Interviewer: The target is a protein-tyrosine-phosphatase from Campylobacterales: MKSIIFVCLGNICRSSLAEGVANQRVKELGLNVKIESAGLSRYHNGEAPCALSQEIAKKHGLDISHQISQHTSEFDLGSFDLVVALDESNKKELLSMGLSNVKKLGDFGFGGKGVADLYYEPHKEEEVWEMVSVGVEKILEEMF

The starting binder is a nanobody: EVQLVESGGGLVQAGGSLRLSCVASGIIISISRMAWYRQPPGNERDWVATIYKDIIRYADSVKGRFTVSRDNAKNTLYLQMNSLEPEDTATYYCWDKDNQIWGQGTLVTVSS

The predicted pose of the binder on its target:
């Protein structure tokens, strides 16, 4: 079984949404893939996804309400087939941990552009949705 | 193989209470990411509550009325439902996030 983990800073706005989108698409395609998300900071551990990410997910028929923010230390990141960073800062930190199979979500259809953090740029919700949904689709196409 | 079996549903008058059970096998619920969902007749499944270790969160619609608990010796998750309203009528499911496994559901009907 293949495995993917999406990683951003807080695991509340971006990687939580990516996890939800990927799980929905995996289910639609009948794939057997383990999907996780985590944050590089412990600050939001145990929190629900941010309200804006829950709203845009729900708009597209996706429920992420159940999710609990988790720090990357809850996972053996090296055991995943792919570690997907949401922006360049995330990627740099993951590489500094000795990981070799790290890609940015924006590498998949957006020229390596970082996914905006809706915590700071709430007006970019549609852009974030587009980048996440297209990026997830292309990741799954490349892996399968 | 993971199995989740819900029970305890039934017909109850508005204002009444029920306790639902979800007996798990193939996982250890005390360290699993578990949730309760409900599906009202003719509608999509709605999230009710999540429990993981010491973290418990509830949907706004059930806060203060519903309580999740566990019995680790019986590997059983509970949903205590108080002050039931007709809008709580639904099939209730427990869900194991780690394995993406649903139970078969237990029907709760709240009559006015």
């Amino acid at each position: 079984m293949k495995s993917i983990i999406f990683v951003c800073l807080g695991n509340i706005c971006r990687s939580s949404l990516a996890e939800g989108v990927a799980n929905q698409r995996v289910k639609e395609l009948g794939l057997n893939v383990k999907i996780e998300s985590a944050g590089l900071s412990r600050y939001h551990n145990g929190e629900a996804p941010c309200a804006l990410s829950q709203e845009i997910a729900k708009k597209h028929g996706l429920d992420i309400s159940h999710q609990i923010s988790q720090h990357t230390s809850e996972f053996d990141l090296g055991s995943f087939d792919l570690v997907v960073a949401l922006d360049e800062s995330n990627k740099k930190e993951l590489l500094s941990m000795g990981l070799s199979n790290v890609k940015k979500l924006g590498d998949f259809g957006f020229g390596g552009k970082g996914v905006a953090d809706l915590y700071y740029e709430p007006h970019k919700e549609e852009e974030v949705w587009e980048m996440v949904s297209v990026g997830v689709e292309k990741i799954l196409e490349e892996m399968f | 193989e993971v199995q989740l079996v819900e029970s305890g549903g039934g017909l109850v008058q508005a204002g009444g209470s029920l306790r639902l059970s979800c007996v798990a096998s193939g996982i250890i619920i005390s360290i699993s990411r578990m949730a309760w969902y409900r599906q009202p007749p003719g509608n999509e499944r709605d999230w009710v509550a999540t429990i993981y270790k010491d973290i418990i969160r509830y949907a706004d619609s059930v806060k203060g009325r519903f309580t999740v608990s566990r019995d680790n010796a019986k590997n059983t998750l509970y949903l205590q439902m108080n002050s039931l309203e007709p809008e709580d009528t639904a099939t209730y499911y427990c869900w194991d996030k780690d394995n993406q496994i649903w139970g078969q559901g237990t029907l709760v009907t709240v009559s006015s």

Where do they meet?

Designer: Mainly along a target loop carrying H66 and I68. The binder's framework residues Y37 and W47 gather around H66 with W95 of CDR3, while CDR2 covers I68. Binder K97 forms a salt bridge with target E19. Numbering is sequential along each chain and follows no antibody scheme. All structures and binding outcomes here are computed, not measured.

Interviewer: What does R33→I do?

Designer: In CDR1, R33 forms a salt bridge with target E36 and a hydrogen bond to Q70. The design scores far below the start, which remains the baseline. No reliable binding arrangement emerges, possibly because the polar contacts go unreplaced or isoleucine's shape fits poorly.

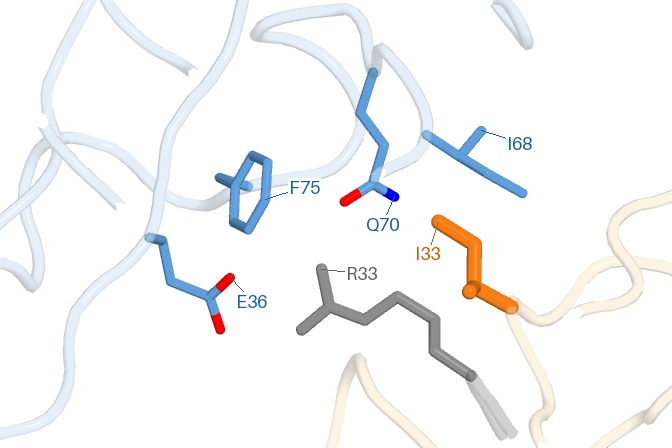
R33→I is shown with the old side chain in gray, the new one in orange, and target E36, I68, Q70 and F75 in blue. The close-ups each come from a single predicted structure, whose polar contacts are dashed; a bond that most other predictions lack is treated as absent in the text.

Interviewer: And R33→L with I55→R?

Designer: The same arginine goes, along with CDR2's I55, which rests against target G46 and I68. The modelled interface improves, making this the baseline. The binder shifts: L33 meets target H66, while R55 lies against I68 and forms a salt bridge with E74. Nonpolar packing and charge pairing may both help, but their effects cannot be separated.

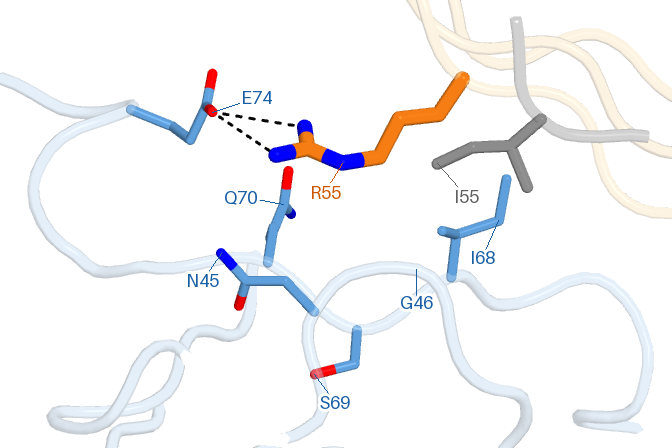
I55→R is shown with target N45, G46, I68, S69, Q70 and E74.

Interviewer: What about T50→Y with R57→Q?

Designer: Both sit in CDR2. T50 touches target H66 and I68 and hydrogen-bonds to the H66 backbone. R57 lies across target A48 and I68, bonding to the backbone of S65 and Q67. The pair is expected to reduce affinity sharply, and the binder's placement becomes uncertain. Tyrosine may crowd the loop, and glutamine lacks arginine's reach.

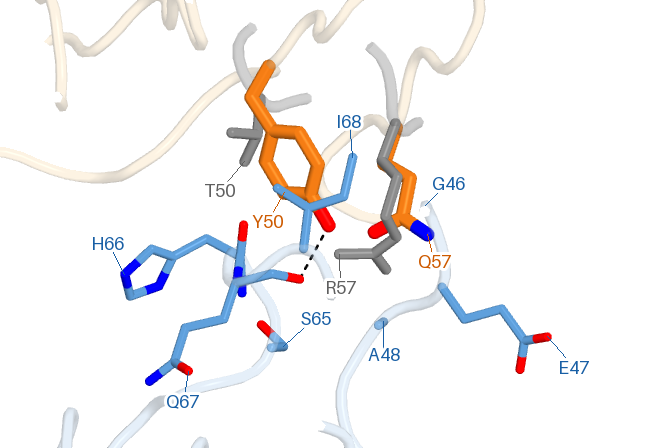
T50→Y and R57→Q appear with target G46, E47, A48, S65, H66, Q67 and I68.

Interviewer: How do R55→L and R57→G fare?

Designer: They replace the arginines reaching target E74 and the loop backbone, both also touching I68. This is predicted to be very harmful, with no convincing complex. Leucine cannot form a salt bridge and glycine has no side chain, so either loss could matter.

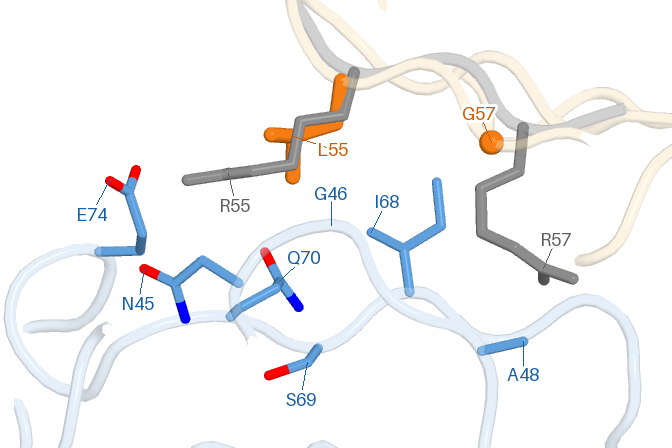
R55→L and R57→G appear with target N45, G46, A48, I68, S69, Q70 and E74.

Interviewer: And S32→E?

Designer: S32, in CDR1, has no consistent contact with the target. The design scores far below the baseline and cannot be placed reliably. The contacts do not explain why.

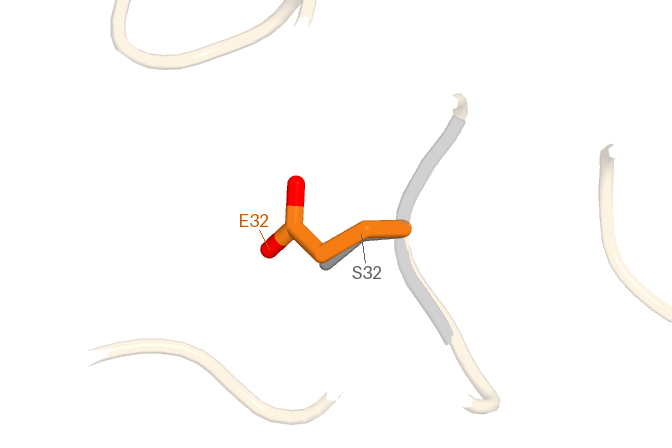
S32→E is overlaid on the earlier design's pose, with no target residue close enough to draw.

Interviewer: What happens with T50→I alone?

Designer: This removes the hydroxyl beside the backbone of target H66. The modelled interface deteriorates severely, leaving no dependable arrangement. Isoleucine is larger and its side chain cannot hydrogen-bond, which suggests that size, polarity or both matter here.

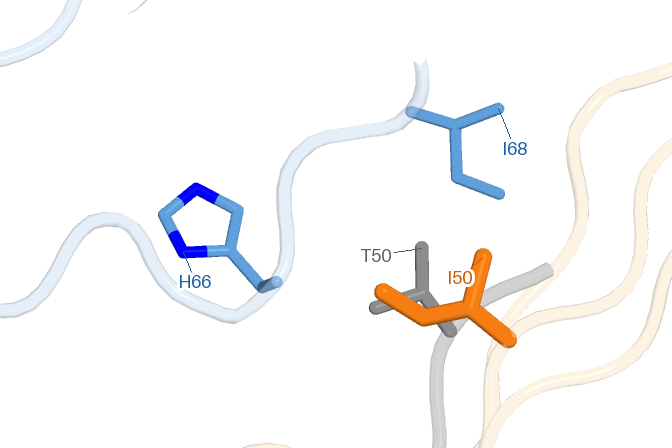
T50→I is shown with target H66 and I68.

Interviewer: And Y52→E with R57→I?

Designer: Y52, in CDR2, only grazes target E36, Q70 and F75, while R57 holds the loop backbone. Predicted affinity falls steeply, and the complex is unresolved. Glutamate might repel target E36, and isoleucine cannot reproduce arginine's hydrogen bonds.

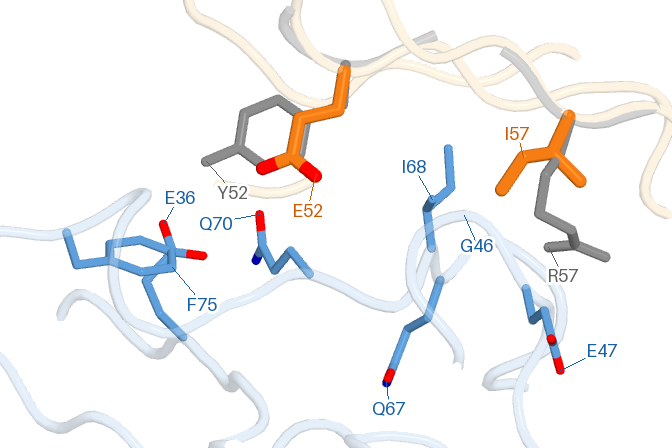
Y52→E and R57→I are overlaid on the earlier pose, with target E36, G46, E47, Q67, I68, Q70 and F75.

Interviewer: What about K53→H with R57→D?

Designer: CDR2's K53 just brushes target E74, and R57 spans A48 and I68. The design scores far below the baseline, without a trustworthy placement. Removing positive charges and adding a negative one probably suits this acid-bearing surface poorly.

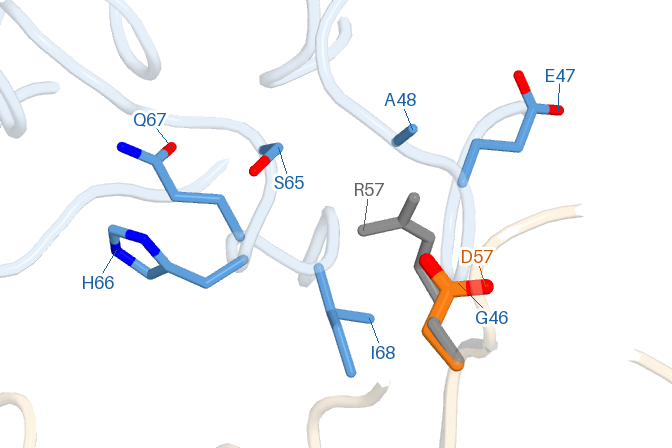
R57→D is overlaid on the earlier pose, with target G46, E47, A48, S65, H66, Q67 and I68.

Interviewer: How about T50→V with I56→V?

Designer: T50 bonds to the backbone of target H66, while I56, also in CDR2, lightly contacts I68. Together the mutations are predicted to be very harmful, and no clear binding mode appears. Valine is nearly threonine's shape, which points to the missing hydroxyl, although I56→V could contribute.

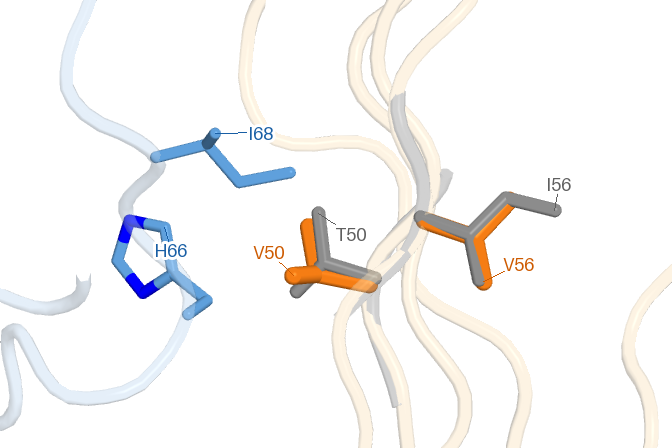
T50→V and I56→V are overlaid on the earlier pose, with target H66 and I68.

Interviewer: And T50→D with Y52→K?

Designer: These change the threonine against target H66 and I68 and the tyrosine near E36. The modelled interface deteriorates badly, leaving no contacts to trust. Aspartate is polar but ordinarily cannot donate a hydrogen bond, and burying its charge may be costly. Lysine's share is unknown.

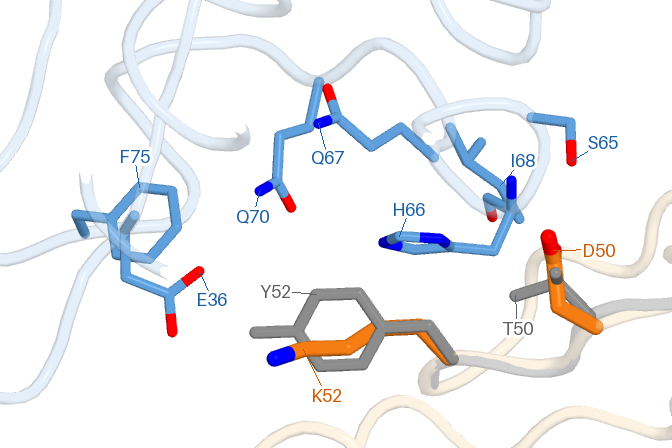
T50→D and Y52→K are overlaid on the earlier pose, with target E36, S65, H66, Q67, I68, Q70 and F75.

Interviewer: What does T50→S do?

Designer: It trims a methyl group from the residue touching target H66 and I68. This is expected to enhance affinity, and the design becomes the baseline. S50 keeps the backbone hydrogen bond and the I68 contact. Binder Y52 now settles against target E36 and Q70, and binder R57 reaches G46. A smaller hydroxyl-bearing residue may let CDR2 sit more snugly.

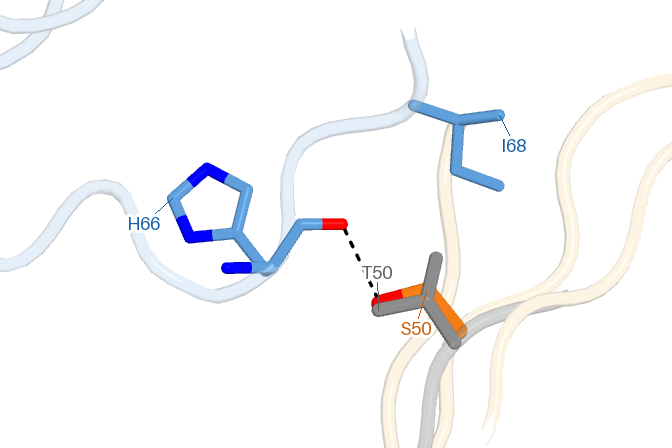
T50→S is shown with target H66 and I68.

Interviewer: And R57→H?

Designer: R57 now covers target G46, A48 and I68 and bonds to the S65 and Q67 backbone. The design scores far below the baseline, with no settled binding geometry. This isolates position 57: histidine is shorter and mostly neutral, so it probably cannot span those contacts.

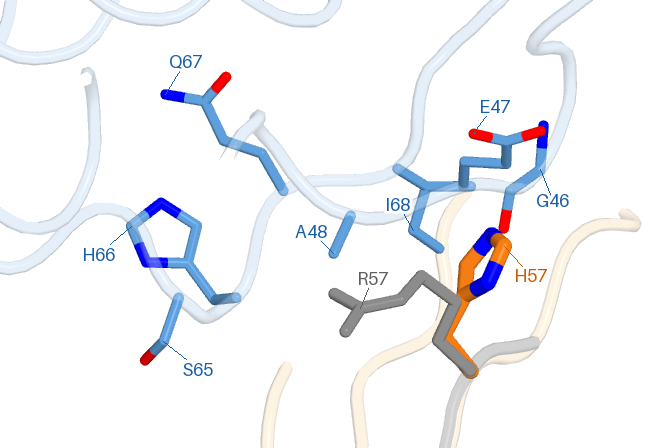
R57→H is overlaid on the earlier pose, with target G46, E47, A48, S65, H66, Q67 and I68.

Interviewer: What about Y52→H?

Designer: Y52 touches target Q70 and hydrogen-bonds to E36. The mutation is predicted to be harmless but no real gain, so the baseline stays. H52 only skims target I68 and Q70, while binder K53 trades a backbone hydrogen bond to E74 for a salt bridge. Such rearrangements may offset the lost contacts.

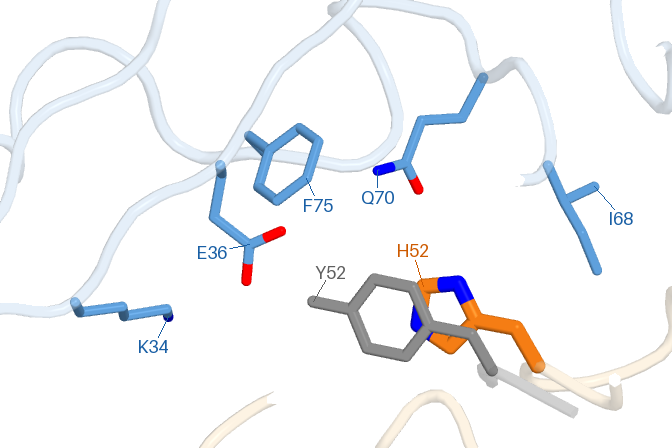
Y52→H is shown with target K34, E36, I68, Q70 and F75.

Interviewer: And Y52→F with D54→S?

Designer: Y52 leans on target E36 and Q70, whereas its CDR2 neighbour D54 has no lasting target contact. The pair is predicted to be helpful and is carried forward. F52 lies against target Q70 and F75, and binder K53 gains packing with E74 and F75, although binder R55 loses its salt bridge to E74. A nonpolar ring may suit F75, and dropping a negative charge may help too, but neither mutation is isolated.

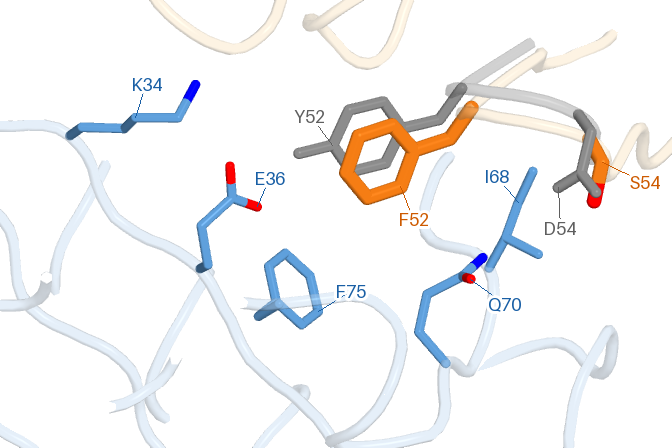
Y52→F and D54→S appear with target K34, E36, I68, Q70 and F75.

Interviewer: What does L33→M do?

Designer: L33 rests against target H66. The design scores far below the baseline. M33 contacts target Q67 and I68 instead, binder K53 loses its packing with E74 and F75, and the backbone of binder Q100 loses a hydrogen bond to target K27. The longer side chain may nudge the whole binder out of position.

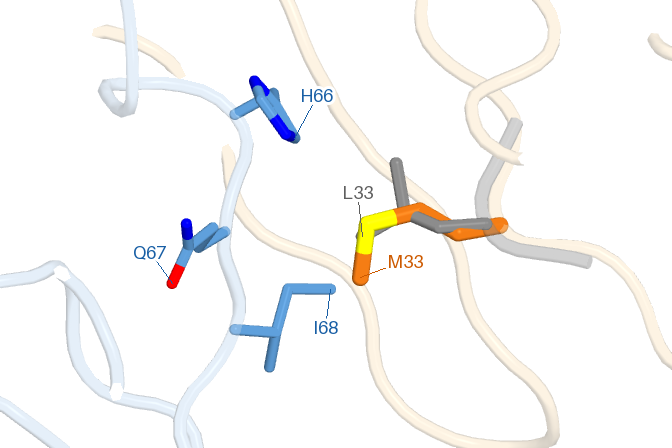
L33→M is shown with target H66, Q67 and I68.

Interviewer: Which design is best overall?

Designer: The one carrying R33→L, T50→S, Y52→F, D54→S and I55→R. It scores far above the start, with a confidently predicted interface. Its sequence is: EVQLVESGGGLVQAGGSLRLSCVASGIIISISLMAWYRQPPGNERDWVASIFKSRIRYADSVKGRFTVSRDNAKNTLYLQMNSLEPEDTATYYCWDKDNQIWGQGTLVTVSS

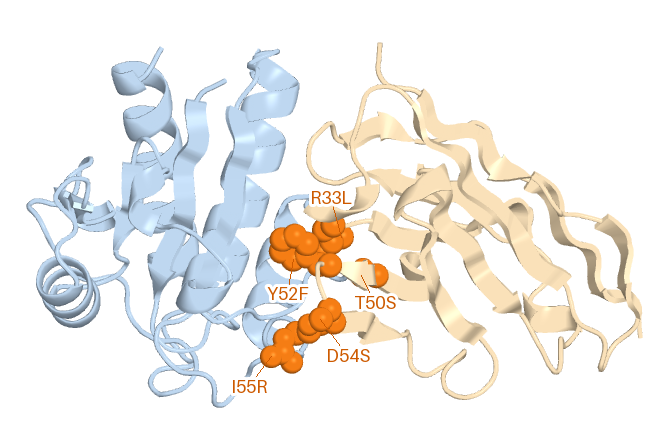
The final complex shows the target in pale blue and the binder in pale orange, with side chains that differ from the start as orange spheres.

Interviewer: So what does this target want from a binder?

Designer: The predictions favor enclosing target H66 with binder L33, Y37, W47 and W95, and holding the loop backbone with a small hydroxyl at position 50 and arginine at 57. They favor phenylalanine at 52 against target Q70 and F75, alongside serine at 54, with the long, basic K53 reaching E74 and R55 covering N45 and I68. In CDR3, K97 pairs with target E19 and E36, D98 with K34, and Q100 meets N23 and K27, though no mutation tests CDR3 or the framework.

They disfavor replacing binder R57, putting isoleucine or methionine at 33, or introducing glutamate at 32. Bulky, nonpolar or acidic residues at 50 also look unsuitable, though only isoleucine is assessed alone.